Client: My antibody Fv covers a patch of strands, adjoining loops and a little helix on a bacterial secretion system C-terminal sorting domain-containing protein.

The target sequence is: MADAKDNNVFNNFELYQNYPNPFNPTTTVRFFMKEEGNVKLEVYNMLGEKLLDLLDERMSEGNHEVLVDAGNLASGVYIYRLNVNNTFAIAKTMTLLK

The starting Fv is: VH: EVQLVQSGAEVKKPGESLRISCKGSGYSFTDDYISWVRQMPGKGLEWMGRIDPEDSNTNYSPSFQGHVTLSADKSISTAYLQWSSLKASDTAIYYCARLPDEPLQYFDSWGQGTLVTVSS VL: DIQMTQSPSSLSASVGDRVTITCRASQSIGVLLNWYQQKPGKAPKLLIYAASKLQSGVPSRFSGRLSGTDFTLTISSLQPEDFATYYCQQSATSLFTFGQGTKVEIK

Predicted starting complex, target first:
Amino acid sequence: MADAKDNNVFNNFELYQNYPNPFNPTTTVRFFMKEEGNVKLEVYNMLGEKLLDLLDERMSEGNHEVLVDAGNLASGVYIYRLNVNNTFAIAKTMTLLK
Amino acid sequence: EVQLVQSGAEVKKPGESLRISCKGSGYSFTDDYISWVRQMPGKGLEWMGRIDPEDSNTNYSPSFQGHVTLSADKSISTAYLQWSSLKASDTAIYYCARLPDEPLQYFDSWGQGTLVTVSS
Amino acid sequence: DIQMTQSPSSLSASVGDRVTITCRASQSIGVLLNWYQQKPGKAPKLLIYAASKLQSGVPSRFSGRLSGTDFTLTISSLQPEDFATYYCQQSATSLFTFGQGTKVEIK
């Protein structure tokens, strides 16, 4: 009868929807770290090709912002993916309208 | 051709241990994750966890953390799902599935399933 | 957790009918949704990935669409081999979750 999960480590990290969305050609990606960790933040096209490496470093706890400059990318839908400690991953999509 | 071949059906009693296997072929076994999915009788699909066979890094669903152990032996291209003490509620079909190491995460190949029956 | 609510839980239809199954995500997941078909006694089979892209070998009568957090799987002309249970699955987080399934019965 529990209403919540006991050991839900997936609540330690959040990836927020980029703003603005749609965007042209810059947007901001924000995420939250409950504790420090090794972070990769990457952008892919819908074919799964990696286009940008936004972060690949150890990040402290708290809220973080990253400016994404997609000036060299075509209009379309892109995936941005937060990976923490090679264990926890969240992805969202963003729409570039030039 | 990618194939995932699982070990055969098991009939066990509560409290017994069990390890079932999933052998991959037709691809580089260490390039992709292996996930395990439970299907209880008459019910839907539940993701249990996944393992990276390259380094044995695991990620478990909170519902299964502490209840099962995932492991792999990359030298024989085999992944394992293991219980140290089975419960009657573990009665289900267990599938292994390949999860490509790509941002579009889908289960593109599935084992045939292993029926585990746990009865008092 | 991202919850996937699938409807209807079951339906009956005739060969040749257009069938639509709906899956709703509890939050925005973009196109990061997959559809699977499972026939009785068989493993699931991937039909559609990224909301709308057909897996190789899947008949063109299957299609997927999204509007916001609502995803639909459509079978344009139901065939006898399409009677099965269909599941959606979100891939936006590494905690993958499935809808509860929709059983399609041929009448």
């Amino acid at each position: 009868m529990a209403d919540a999960k006991d050991n839900n480590v997936f609540n330690n990290f959040e990836l927020y929807q980029n703003y603005p969305n749609p965007f042209n050609p810059t947007t901001t990606v924000r995420f939250f770290m409950k504790e420090e960790g090794n972070v990769k933040l990457e952008v892919y096209n819908m074919l799964g090709e990696k286009l940008l490496d936004l972060l690949d470093e150890r990040m402290s706890e708290g809220n973080h912002e990253v400016l994404v400059d997609a000036g060299n990318l075509a209009s379309g839908v892109y995936i941005y993916r937060l990976n923490v400690n090679n264990t926890f991953a969240i992805a969202k999509t963003m729409t570039l309208l030039k | 051709e990618v194939q995932l071949v699982q070990s055969g059906a098991e009939v066990k009693k509560p409290g017994e241990s069990l390890r079932i296997s999933c052998k991959g072929s037709g691809y580089s076994f260490t390039d992709d994750y292996i996930s395990w999915v439970r299907q209880m009788p008459g019910k839907g699909l539940e993701w249990m966890g996944r393992i990276d066979p390259e380094d044995s890094n695991t990620n478990y669903s909170p519902s299964f953390q502490g209840h099962v152990t995932l492991s792999a032996d990359k030298s024989i291209s085999t992944a394992y799902l293991q219980w140290s003490s089975l419960k009657a509620s573990d009665t289900a079909i267990y599938y292994c599935a390949r999860l490509p190491d790509e941002p579009l995460q889908y289960f593109d190949s599935w084992g045939q399933g292993t029926l585990v029956t746990v009865s008092s | 957790d991202i919850q996937m609510t699938q409807s209807p839980s079951s339906l009956s239809a005739s060969v040749g009918d257009r069938v639509t199954i709906t899956c709703r995500a509890s939050q925005s997941i973009g196109v990061l949704l997959n559809w699977y078909q499972q026939k009785p006694g068989k493993a699931p089979k991937l039909l559609i990935y990224a909301a709308s892209k057909l897996q190789s070998g899947v008949p063109s009568r299957f299609s997927g669409r999204l509007s916001g957090t609502d995803f639909t799987l459509t079978i344009s002309s139901l065939q006898p081999e399409d009677f099965a249970t269909y599941y959606c699955q979100q891939s936006a987080t590494s905690l993958f979750t499935f809808g509860q399934g929709t059983k399609v019965e041929i009448k």

How does it sit there?

Consultant: The third light-chain loop pairs backbone to backbone with the target strand at A89 and A91, while the third heavy-chain loop rests against Y44, M46, G48 and I79. All structures and effects here are computed, and none is confirmed by experiment. H: and L: mark the heavy and light chains, target residues have no prefix, and numbering is sequential along each chain. Each step builds on, and is compared with, the best design so far.

Client: What do H:P103S, L:Q27Y and L:S94I do together?

Consultant: They are predicted to be very damaging. H:P103 originally lies against Y44 and G48, L:Q27 grazes K92, and L:S94 hydrogen-bonds to the A89 backbone through both backbone and side chain. Isoleucine lacks that hydroxyl and serine lacks proline's ring, but with no reliable binding pose, either explanation is only an inference.

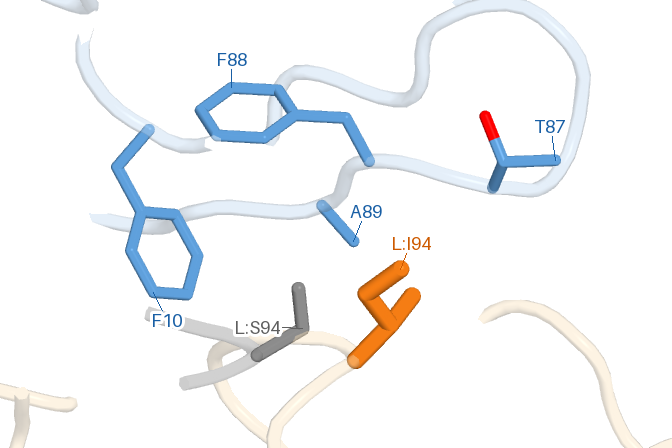
L:S94I near F10, T87, F88 and A89, with the old side chain gray, the new one orange and target residues blue. Here and below, any dashes link polar atoms that lie close in one sampled model; the text counts only contacts that most of the models share.

Client: What about L:L32P with L:S94R?

Consultant: That is a large predicted loss, and the complex cannot be modelled with confidence. Proline may give up the packing of L:L32 on A91 and T93, while arginine puts a long, charged chain where serine bonds to A89.

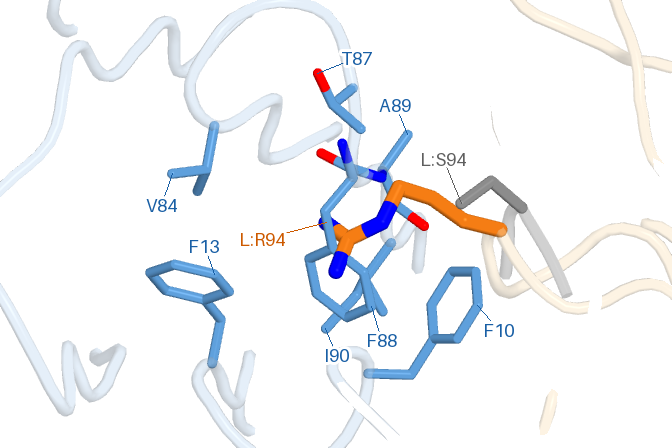
L:S94R, laid onto the earlier design's pose, near F10, T87, F88, A89 and I90.

Client: And H:L104I with L:S94P?

Consultant: The pair comes out far behind in the prediction, with no dependable pose. Isoleucine changes the shape of a side chain that fits against M46 and I79. Proline has neither a hydroxyl nor a backbone NH, so it plausibly disrupts the pairing with A89.

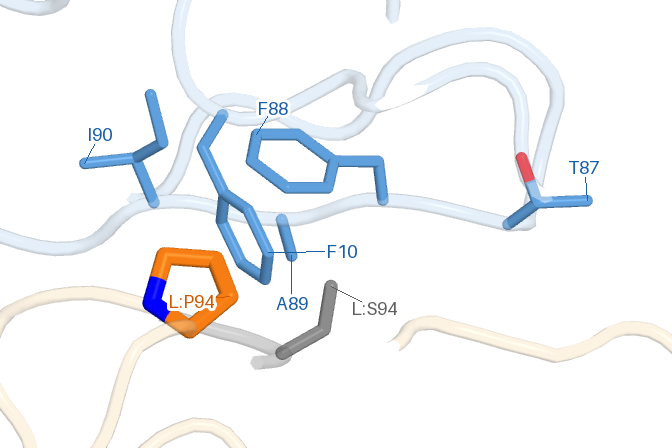
L:S94P near F10, T87, F88, A89 and I90.

Client: How does L:S28R fare alongside L:S94I?

Consultant: The calculation strongly disfavors it, and the Fv's placement is uncertain. L:S28 only brushes Q17 and K92. L:S94I now appears in two large losses, which casts suspicion on it, though it is never tested alone.

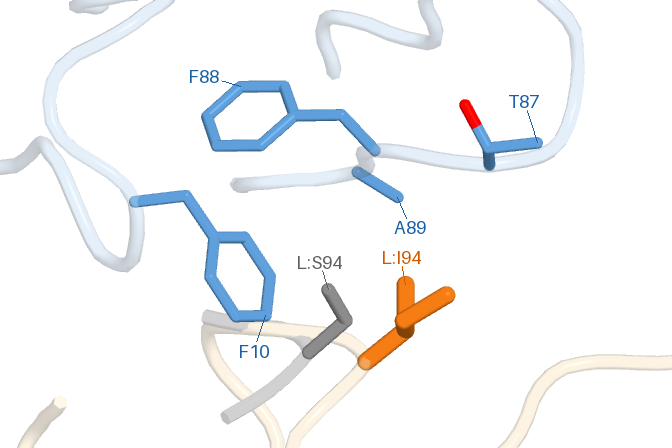
L:S94I beside F10, T87, F88 and A89.

Client: Suppose the mutations are L:L32F and L:S94D?

Consultant: They are predicted to be tolerated, with essentially no change. L:F32 extends the packing on A91 and T93 to I79 and K92. L:D94 keeps the hydrogen bonds to A89 and packs against it and F10. H:P103 also reaches I79, but L:V31 loses M46. Gains and costs may cancel, and the starting design stays the best so far.

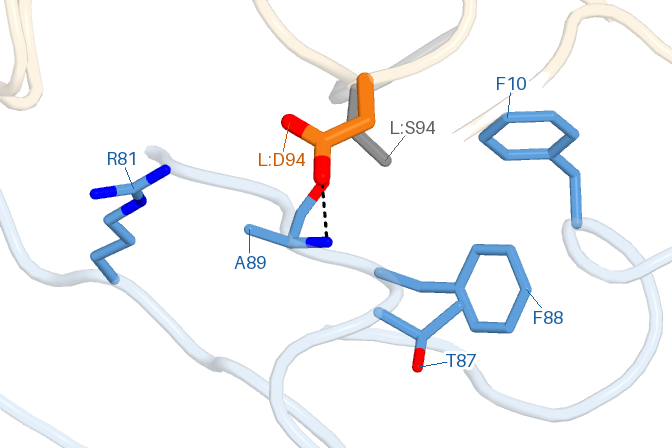
L:S94D near F10, R81, T87, F88 and A89.

Client: What happens with H:N57T and L:A50E?

Consultant: They are computed to be highly unfavorable, leaving no trustworthy pose. H:N57 has only marginal contact with N86 and T87, as does L:A50 with M46. A charge beside methionine may be costly, but such faint contacts do not explain so large an effect.

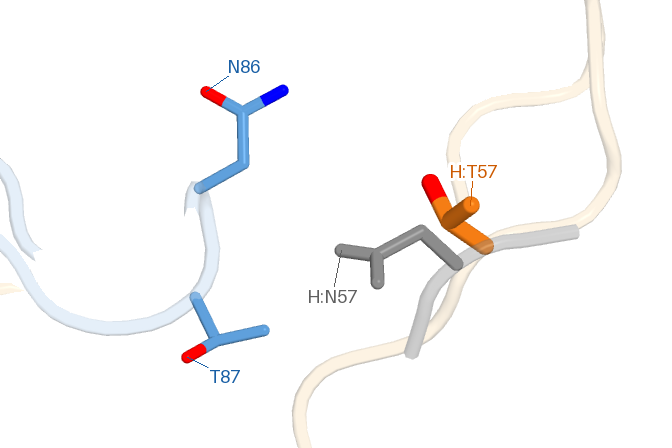
H:N57T beside N86 and T87.

Client: And two tyrosines, H:N57Y and L:S94Y?

Consultant: The prediction puts them far behind, without a convincing pose. Both replace small polar side chains with large rings, one near N86 and T87, the other at A89. Crowding is possible, but I cannot assign it to either.

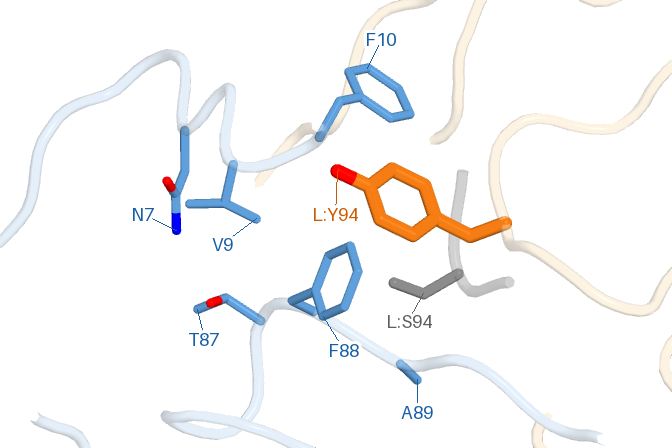
L:S94Y near V9, F10, T87, F88 and A89.

Client: What comes of H:Q105F, L:V31I and L:A92V?

Consultant: They give a predicted loss, with no well-defined pose. Beforehand, H:Q105 skims R81, L:V31 packs on M46, and L:A92 pairs with the A91 backbone. All three become larger or more hydrophobic, and their effects cannot be separated.

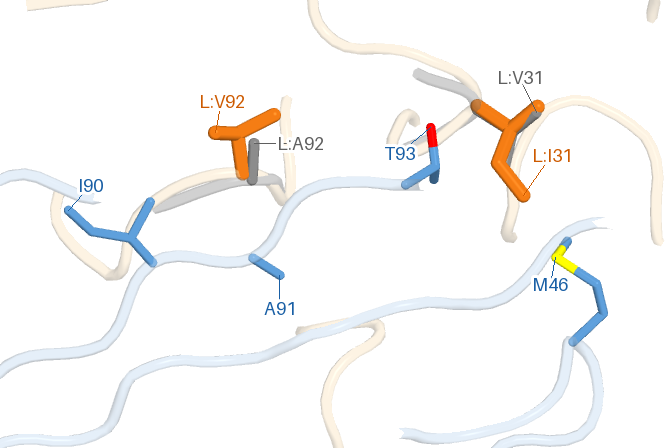
L:A92V and L:V31I near M46, I90, A91 and T93.

Client: How about H:E102G with H:L104F?

Consultant: This step is predicted to be advantageous. H:F104 keeps leucine's contacts with M46 and I79 and adds G48, whose lack of a side chain probably lets a flat ring lie close. H:E102 has no stable target contact, whereas glycine just touches R81 and may let the loop settle. H:P103 gains I79, and L:K53 gains M46. Both mutations carry forward in the new best design so far.

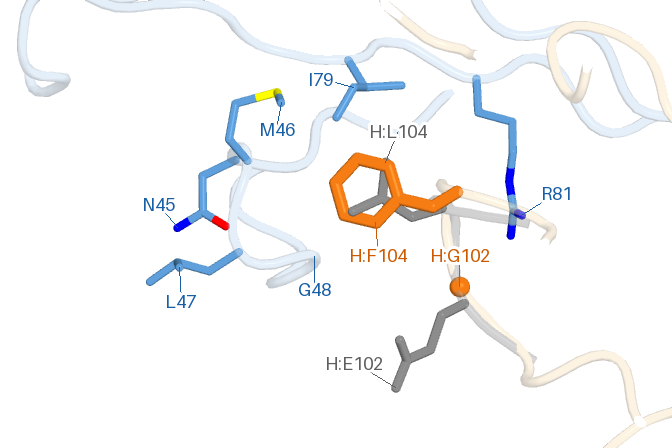
H:L104F and H:E102G near M46, L47, G48, I79 and R81.

Client: What if H:T58Q, L:L32F and L:A92Q are added?

Consultant: They come out ahead in the prediction, and all three are kept. In this design L:L32 packs only on A91, while phenylalanine spans I79, A91, K92 and T93. L:Q92 retains the backbone pairing with A91 and adds a side-chain hydrogen bond to that backbone. L:S94 gains a bond to the T87 backbone, and H:Q58, like threonine, hardly meets T87. The light-chain changes look the likelier contributors, but L:L32F also appears in the neutral step, and nothing isolates it.

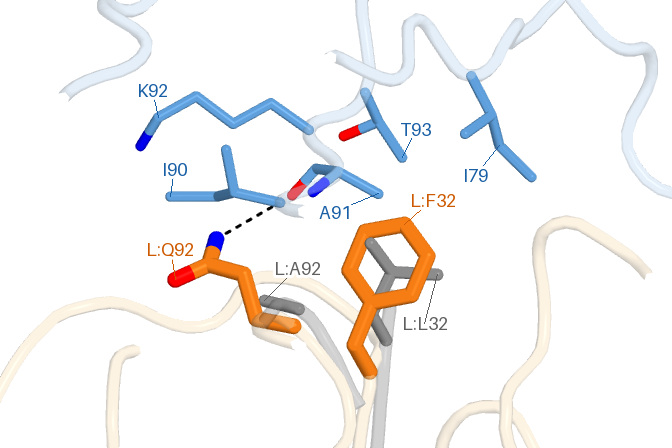
L:L32F and L:A92Q near I79, I90, A91, K92 and T93.

Client: What do H:Q105D and L:S94E bring?

Consultant: They bring a large predicted loss, even though both acids form salt bridges with R81. L:E94 keeps the A89 bonds and packs on F88, as H:W47 and H:N59 now do too. However, positions L:94 and H:59 both lose their hydrogen bonds to the T87 backbone, and H:P62 leaves N8. Perhaps the new salt bridges cannot repay the cost of that rearrangement and of bringing two negative charges close together.

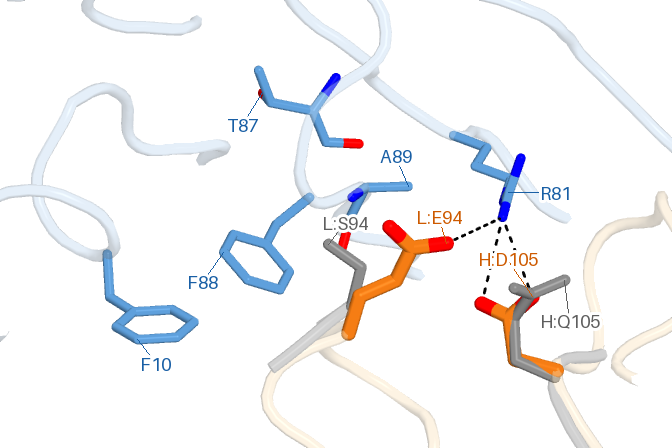
L:S94E and H:Q105D near F10, R81, T87, F88 and A89.

Client: And the combination H:P103L, H:Q105F and L:L95R?

Consultant: It is heavily disfavored by the calculation, and no reliable pose emerges. It removes the proline lying on Y44, G48 and I79, puts a ring near R81, and swaps the leucine on F10 for a charged residue. Disturbing two hydrophobic contacts at once is a plausible cause.

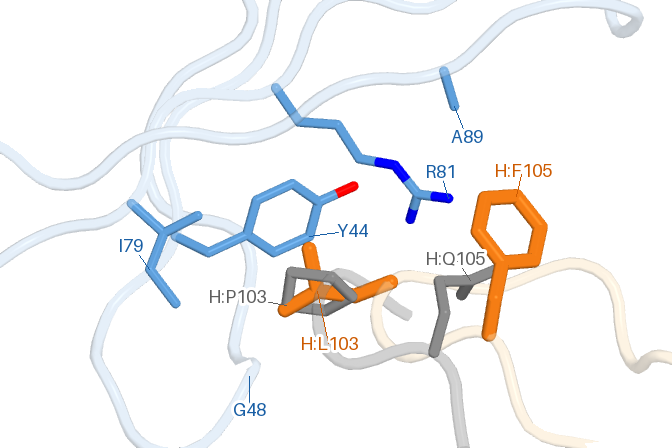
H:P103L and H:Q105F near Y44, G48, I79, R81 and A89.

Client: Where do L:Q92K and L:L95S land?

Consultant: They land far behind in the prediction, with the binding mode unresolved. Lysine replaces the amide that bonds to A91 and brings positive charge near the target's K92. Serine offers little nonpolar surface to F10, so both replacements of L:L95 suggest, without proving, that its hydrophobicity matters.

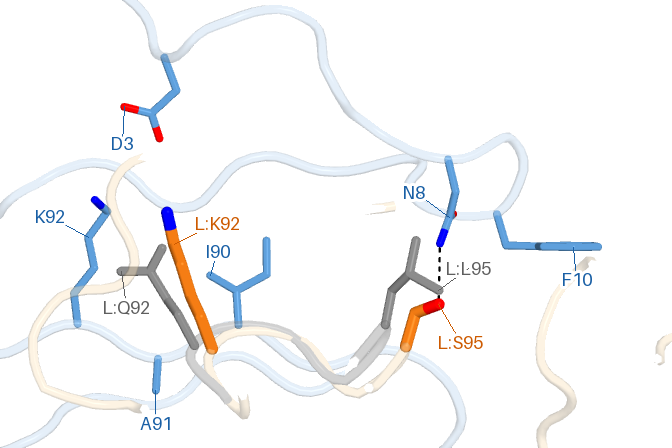
L:Q92K and L:L95S near F10, I90, A91 and K92.

Client: What is the effect of H:F104Y with L:S94L?

Consultant: It is computed to be unfavorable. H:Y104 still packs on M46 and I79 and adds a hydrogen bond to the M46 backbone. L:L94 keeps the backbone pairing and packs on T87, F88 and A89, but loses serine's side-chain bonds. H:N59 shifts its bond from T87 to N86, and L:Q92 gains I90. The extra packing may not compensate for the lost polar contacts, though tyrosine could share the responsibility.

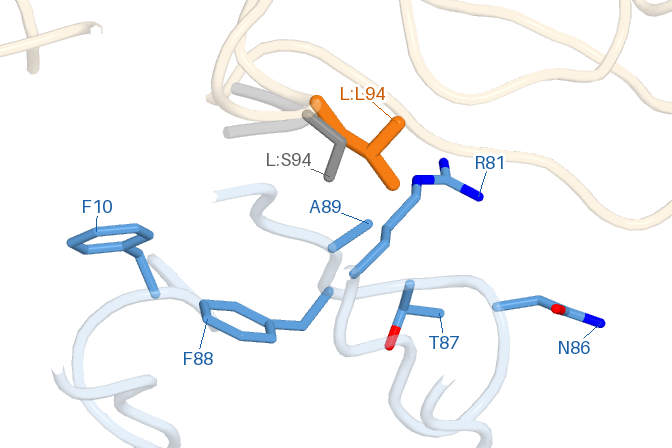
L:S94L near F10, N86, T87, F88 and A89.

Client: How do H:N59Y and L:V31I turn out?

Consultant: They yield a predicted gain, and both are kept. H:Y59 gives up asparagine's hydrogen bond to T87 but packs on T87 and F88. L:I31 turns glancing contacts with M46 and T93 into real packing. L:T93 also reaches F88, while H:P62 loses N8. Wider hydrophobic coverage probably explains the gain, and the earlier loss involving L:V31I may have come from its companion mutations or the different background.

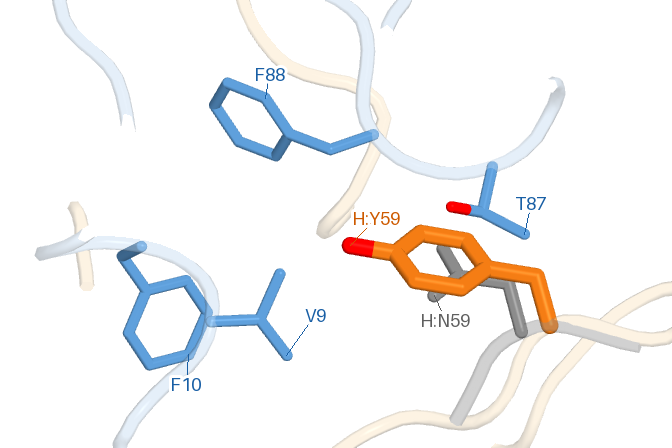
H:N59Y near V9, F10, T87 and F88.

Client: Which design is best overall?

Consultant: This last one, carrying H:T58Q, H:N59Y, H:E102G, H:L104F, L:V31I, L:L32F and L:A92Q. It comes out far ahead of the start in the prediction, with a confidently modelled interface.

Its sequence is: VH: EVQLVQSGAEVKKPGESLRISCKGSGYSFTDDYISWVRQMPGKGLEWMGRIDPEDSNQYYSPSFQGHVTLSADKSISTAYLQWSSLKASDTAIYYCARLPDGPFQYFDSWGQGTLVTVSS VL: DIQMTQSPSSLSASVGDRVTITCRASQSIGIFLNWYQQKPGKAPKLLIYAASKLQSGVPSRFSGRLSGTDFTLTISSLQPEDFATYYCQQSQTSLFTFGQGTKVEIK

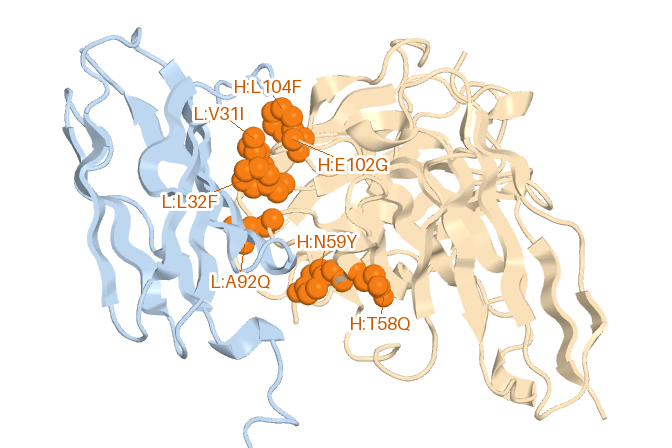
The whole final complex, with the target pale blue, the binder pale orange and side chains that differ from the start as orange spheres.

Client: So what does this target want from a binder?

Consultant: The predictions favor hydrogen bonds along the target's backbone, flanked by hydrophobic packing. L:Q92 and L:S94 bond to A91, A89 and T87, while H:R50 and H:N57 bond to N86. R81 pairs with H:D101 and the H:G102 backbone. H:P103, H:F104, L:I31 and L:F32 cover the surface around Y44, M46, I79 and T93 with rings and nonpolar chains, and H:Y59 and L:L95 do the same around F88 and F10.

The predictions favor a small polar residue at L:94, where serine is retained and aspartate is the only replacement in a tolerated step. They argue against bulky or nonpolar residues there, replacing H:P103 or H:N57, making L:95 polar, and crowding extra acids around R81. Since every mutation comes with others, these are preferences inferred from combinations.